Side-chain substitutions in a nanobody against a cyanobacterial CHP02436-containing protein

The surface covered by the nanobody was a mostly helical patch on a CHP02436-containing protein from Cyanophyceae, where aliphatic and aromatic side chains lay alongside acidic ones. All structures and changes in binding described here were computed, not measured.

Target sequence: MNHNNISIQDRTKNFAVRVIKAYVEINKRNYDDAAKVLSKQFLRSGTSIGANCAEAVFAQSKNDFVSKYSIALKEASETKYWIEIMIETELVSKKNLNL

Starting nanobody (VHH): EVQLLESGGGEVQPGGSLRLSCAASGSTLSGYSVSWYRQAPGKQREWVSTILYDGRTLYAESVKGRFTISRDNAKNTLYLQMSSLRAEDTAVYYCARGRGRTPLLSSSIAYWGQGTLVTVKP

Structure prediction before any mutation:
Amino acid sequence: MNHNNISIQDRTKNFAVRVIKAYVEINKRNYDDAAKVLSKQFLRSGTSIGANCAEAVFAQSKNDFVSKYSIALKEASETKYWIEIMIETELVSKKNLNL
Amino acid sequence: EVQLLESGGGEVQPGGSLRLSCAASGSTLSGYSVSWYRQAPGKQREWVSTILYDGRTLYAESVKGRFTISRDNAKNTLYLQMSSLRAEDTAVYYCARGRGRTPLLSSSIAYWGQGTLVTVKP
């Protein structure tokens, strides 16, 4: 898809879908509770990015808009952290994560 | 060689508290992820909690809110503070560290302690 034609809401929604698919795939392959807990953290933070961007569309004020975007940025940073941990623990390969 | 020695196990009543310790020698715990596992009689060893190399903590759902993992880097010691103990928490508790920084999977653990028994009386 062309980035110039895709809203941030659509891009973060598409990312959330990829996060969900990765979570499902990780949990098909792992029986360890640690893997479940780690991948659940990834799922929560990764899908929260798009949820906050979607809420920003209905912001009641400039401060509310900035607040929703700030939360989305924090969730993106946390998602990056969990991705790094999942790669370091070999739950996923960097190549196969496709994020 | 990395050696891990657990202590602090014992008998406790339901609702009681215990603090487990794991003293490490031969390598520091700082900069590594370290974990607690437990094994009840007749069951497979199960993950309890991890403190990651950067200090973030993760807990199994069965213990979240009741157990707290911590680390004292100056003493090279891992702790597990257990509260609101239940009969199902009865197990031998092991501390564990992998060769790498973030060993969350039991198949990746290279160093196990000998364990300390926790018994929660009915």

Residues were numbered sequentially along each chain, without an antibody numbering scheme. Each variant was compared with the parent sequence, meaning the best design at that point.

The first variant, R56->K in the nanobody's CDR2, left predicted binding about the same and was not retained. The substitution preserved the positive charge, and neither design could be placed reliably on the target.

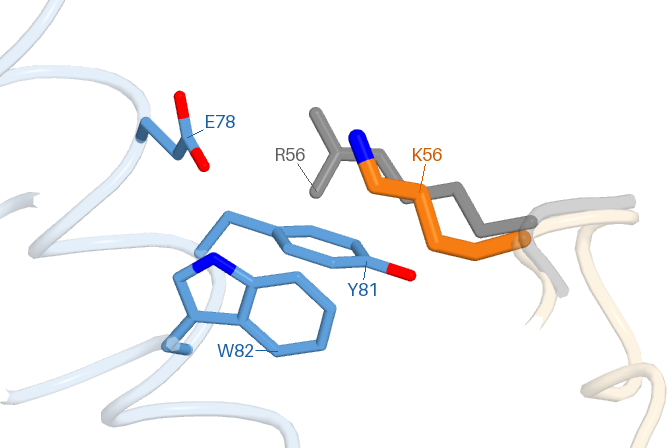
R56->K, with the old side chain in gray, the new one in orange, and target residues E78, Y81 and W82 in blue. Only one of the repeated predictions is pictured each time, with dashes for its possible hydrogen bonds; the discussion ignores those that don't recur across predictions.

L52->V, also in CDR2, weakened predicted binding. Valine is shorter than leucine, but without a dependable model of the complex, no lost contact could be identified.

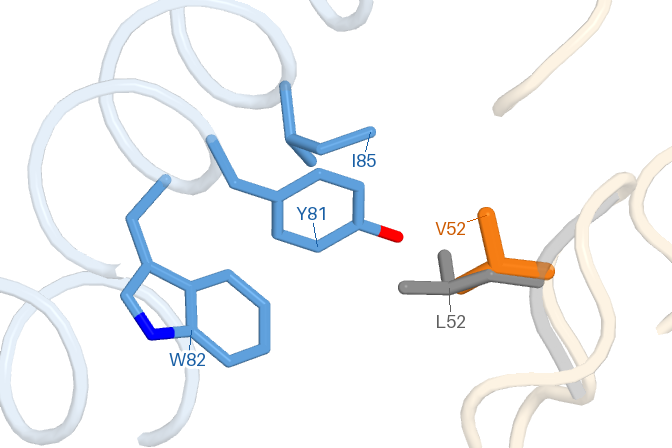
L52->V with target Y81, W82 and I85.

Predicted binding was also weaker with R56->E. Since lysine had been tolerated, the charge reversal may have been responsible, although the binding geometry remained uncertain.

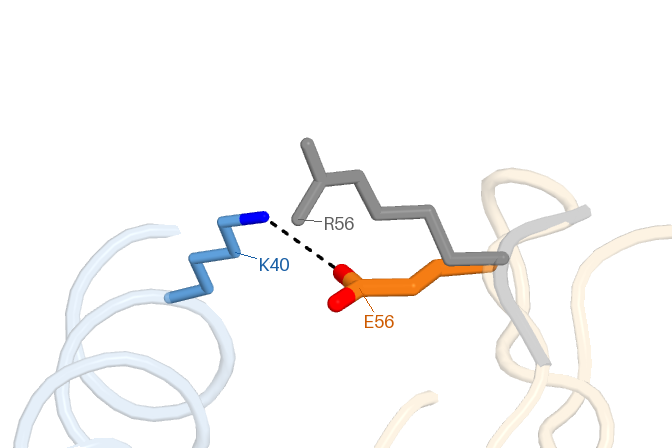
R56->E with target K40, the parent superposed on the variant's pose.

Combining L52->Y with T102->M and S106->H in CDR3 gave weaker predicted binding. All three side chains grew, but no trustworthy contacts were available to explain the result.

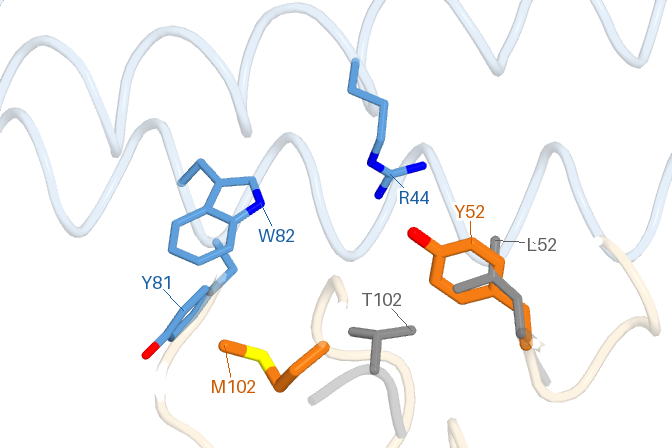
L52->Y and T102->M with target R44, Y81 and W82, the parent superposed on the variant's pose.

With D54->N in CDR2, predicted binding weakened. Asparagine keeps roughly the shape of aspartate without its charge, which suggested a role for the carboxylate, though the complex was still poorly defined.

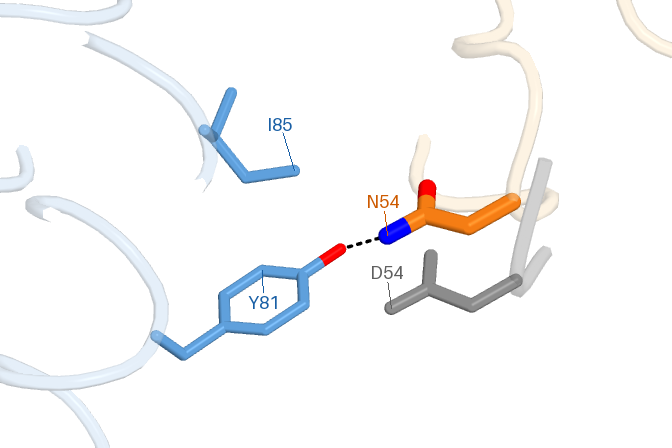
D54->N with target Y81 and I85.

L104->I in CDR3 strengthened predicted binding and entered the parent sequence. The nanobody now adopted a well-defined position, with I104 resting against target T89. Because the two residues are isomers, the benefit probably came from shape, with isoleucine's branch near the backbone better fitting this helical surface.

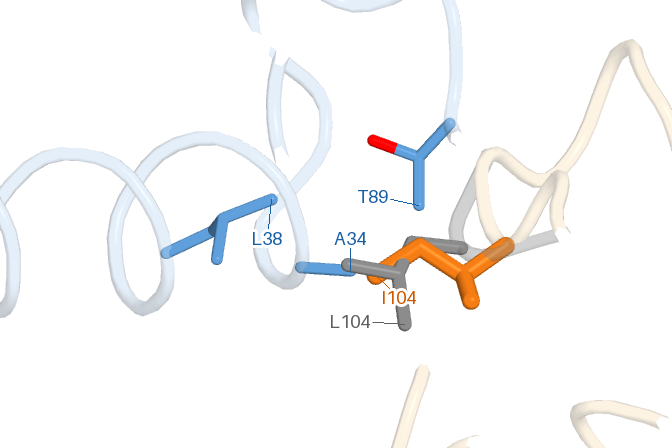
L104->I with target A34, L38 and T89.

A variant carrying D54->L, L58->V and S106->G showed far weaker predicted binding. In the parent, D54 had hydrogen-bonded to target Y81, L58 in CDR2 had lain against target V37 and W82, and S106 had hydrogen-bonded to target D32. The substitutions removed both polar side chains and shortened the hydrophobic one. The complex became uncertain, and no single change could be blamed.

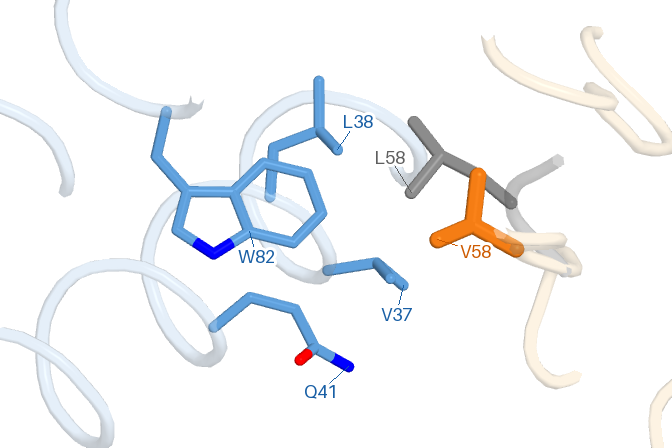
L58->V with target V37, L38, Q41 and W82.

T102->W made predicted binding much weaker. Threonine had sat against target E88 and hydrogen-bonded to its backbone. The indole lacks that hydroxyl and was probably too bulky for so close an approach to the helix, and the variant had no reliable placement.

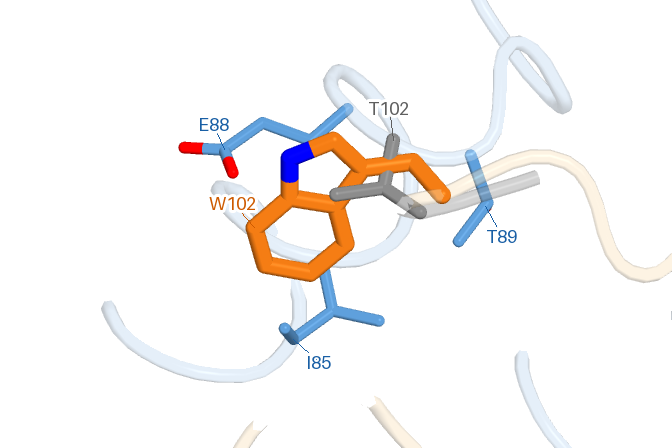
T102->W with target I85, E88 and T89.

Predicted binding was likewise far weaker after L105->S in CDR3. Leucine had packed against target D32, A35 and L91. A small polar serine presumably could not replace that nonpolar surface, and the model no longer settled on a binding mode.

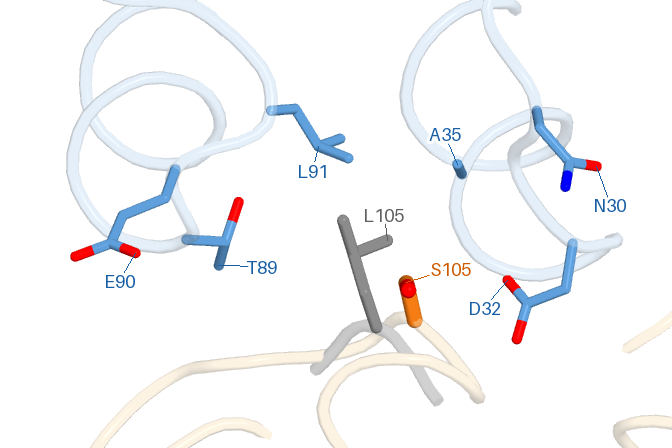
L105->S with target N30, D32, A35, T89, E90 and L91.

S106->R gave stronger predicted binding and was carried forward. The backbone hydrogen bond to D32, in a target loop, persisted, while serine's side-chain hydrogen bond gave way to packing against the same residue. A positive charge may have suited this acidic region, although no salt bridge was seen.

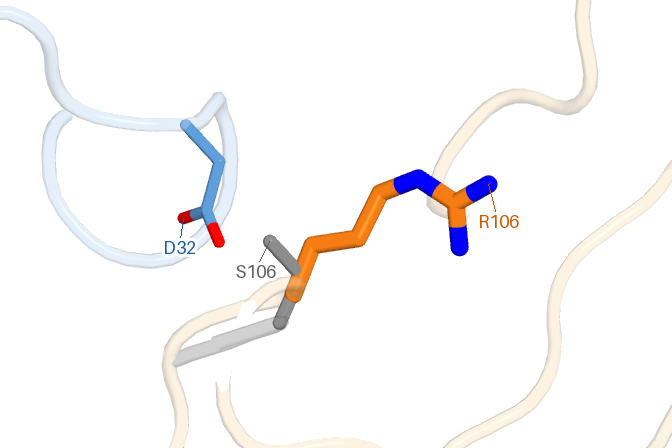
S106->R with target D32.

Together, S33->G in CDR1, L52->F in CDR2 and P103->G in CDR3 strengthened predicted binding, and all three joined the parent sequence. L52 had only grazed target I85 and T89, whereas the larger F52 lay against W82 and I85. Binder position 33 had no persistent contact before or after, and G103 gave up proline's marginal contact with target T89 and E90.

Elsewhere, binder L58 gained contact with target L38 and Q41, and binder E46 came near the similarly charged target D33. Binder Y53 lost its packing and hydrogen bond with target E88, and T102 lost its bond to that residue's backbone. Aromatic packing was a plausible source of the gain, but it was not tested separately.

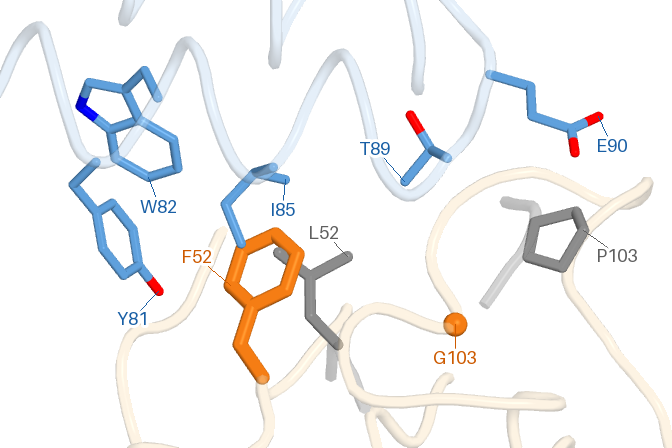
L52->F and P103->G with target Y81, W82, I85, T89 and E90.

The CDR2 substitutions F52->I, R56->V and Y59->W yielded stronger predicted binding and defined a new parent sequence. I52 kept contact with target I85 but not W82, while V56 met both Y81 and W82, where arginine had met only Y81. W59, like the tyrosine before it, merely brushed target V37.

In CDR3, T102 gained a hydrogen bond to target T89, and I104 and L105 gained packing against target T89 and D32, respectively. Binder E46 no longer lay close to target D33, and L58 lost its contacts with target L38 and Q41. Compact hydrophobic side chains may have fitted the aromatic patch better, though the credit belonged to the set.

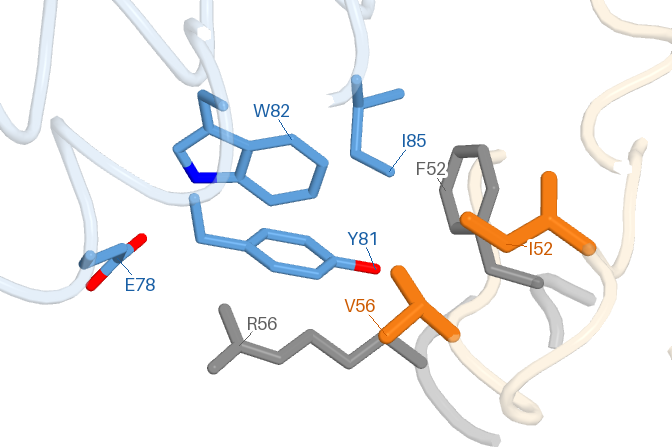
F52->I and R56->V with target E78, Y81, W82 and I85.

When Y53->D, T102->S and L105->K were combined, predicted binding became far weaker. Y53 had scarcely reached target I85, but T102 had engaged I85, E88 and T89, and L105 had covered D32, A35 and T89. No credible complex remained. Losing the leucine could have sufficed, given the earlier serine result, but the effects were not separated.

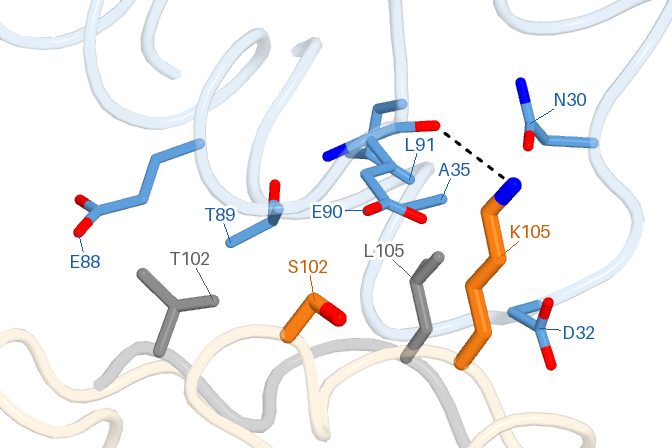
L105->K and T102->S with target N30, D32, A35, E88, T89, E90 and L91.

On its own, T102->S weakened predicted binding. Serine hydrogen-bonded to target E88 instead of T89 and lost threonine's packing against I85 and E88. Binder I52 also lost target I85, and L105 exchanged target D32 for L91. Threonine's methyl group thus appeared to supply packing and perhaps to orient the hydroxyl.

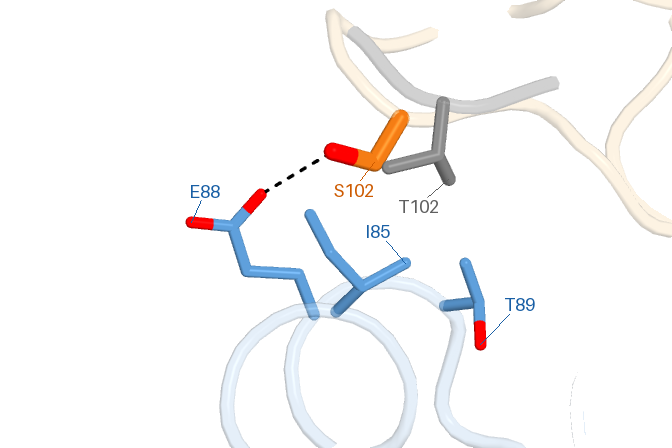
T102->S with target I85, E88 and T89.

V56->I, L58->R and L105->D together produced much weaker predicted binding. In the parent, V56 and L58 had shared target W82 and had touched Y81 and V37, respectively, while L105 had lain against D32, A35 and T89. Two leucines became charged, and the aspartate might have been repelled by target D32, but the structure was too uncertain to confirm this.

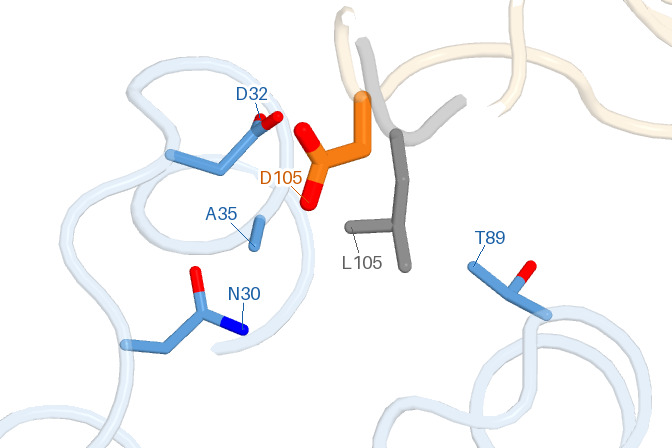
L105->D with target N30, D32, A35 and T89, the variant superposed on the parent's pose.

For the combination of Y53->V, V56->Y and R101->G, predicted binding was far weaker. R101 in CDR3 had formed a salt bridge with target E88, which glycine cannot make. Tyrosine at position 56 may also have crowded target Y81 and W82, whereas Y53 had little contact to lose. The variant could not be positioned reliably, and the cause remained unresolved.

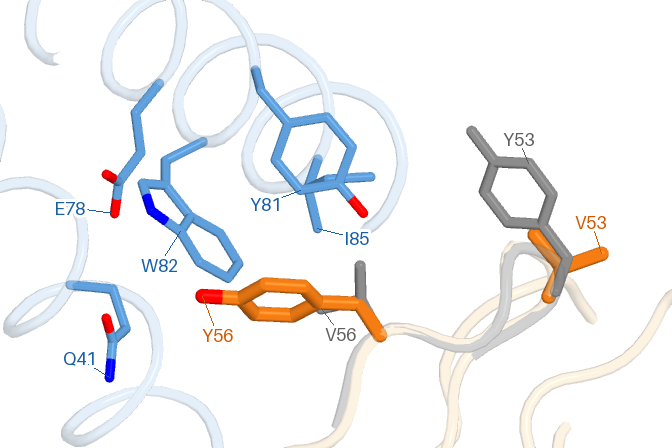
V56->Y and Y53->V with target Q41, E78, Y81, W82 and I85, the variant superposed on the parent's pose.

D54->R greatly weakened predicted binding. Arginine still lay against target Y81, reached I85 and formed salt bridges with E84 and E88, but the hydrogen bond to Y81 disappeared. Binder L58 lost target W82, and T102 lost its packing against target E88 and traded its hydrogen bond to T89 for simple contact. The new charge pairs apparently did not repay these disturbances.

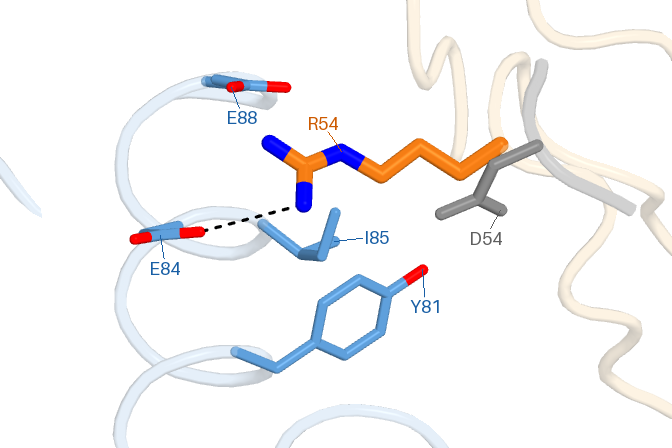
D54->R with target Y81, E84, I85 and E88.

The best design overall carried S33->G, L52->I, R56->V, Y59->W, P103->G, L104->I and S106->R. Its predicted binding was far stronger than that of the starting nanobody, and its interface was modelled with confidence.

Final nanobody: EVQLLESGGGEVQPGGSLRLSCAASGSTLSGYGVSWYRQAPGKQREWVSTIIYDGVTLWAESVKGRFTISRDNAKNTLYLQMSSLRAEDTAVYYCARGRGRTGILRSSIAYWGQGTLVTVKP

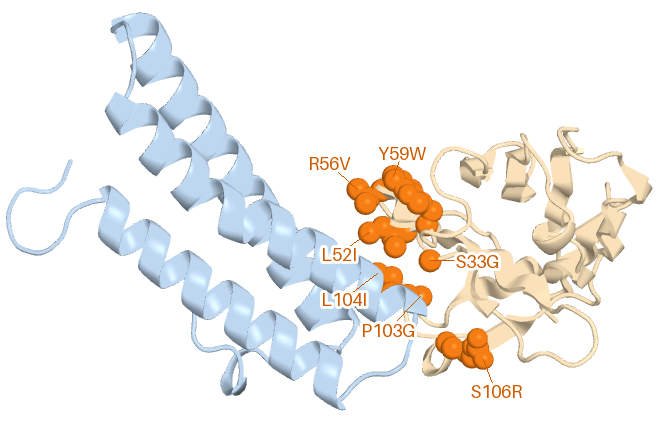
The final complex, with the target in pale blue, the nanobody in pale orange, and side chains that differ from the start as orange spheres.

Overall, the predictions favored a hydrophobic binding face supported by a few polar contacts. Framework W47, which was never varied, covered target D33, A34 and V37. In CDR2, aliphatic I52, V56 and L58 covered target V37, Y81, W82 and I85, although their individual merits were not isolated. D54, hydrogen-bonded to target Y81, was preferred to both asparagine and arginine.

In CDR3, the predictions favored threonine at 102 for both packing and hydrogen bonding, isoleucine at 104 against target A34, L38 and T89, and leucine at 105 against D32, A35 and T89. Arginines flanked this stretch, with R101 paired to target E88 and R106 making a backbone hydrogen bond to target D32. The models disfavored shrinking or greatly enlarging residue 102, placing polar or charged side chains at 105, and adding salt bridges from position 54 at the expense of existing contacts.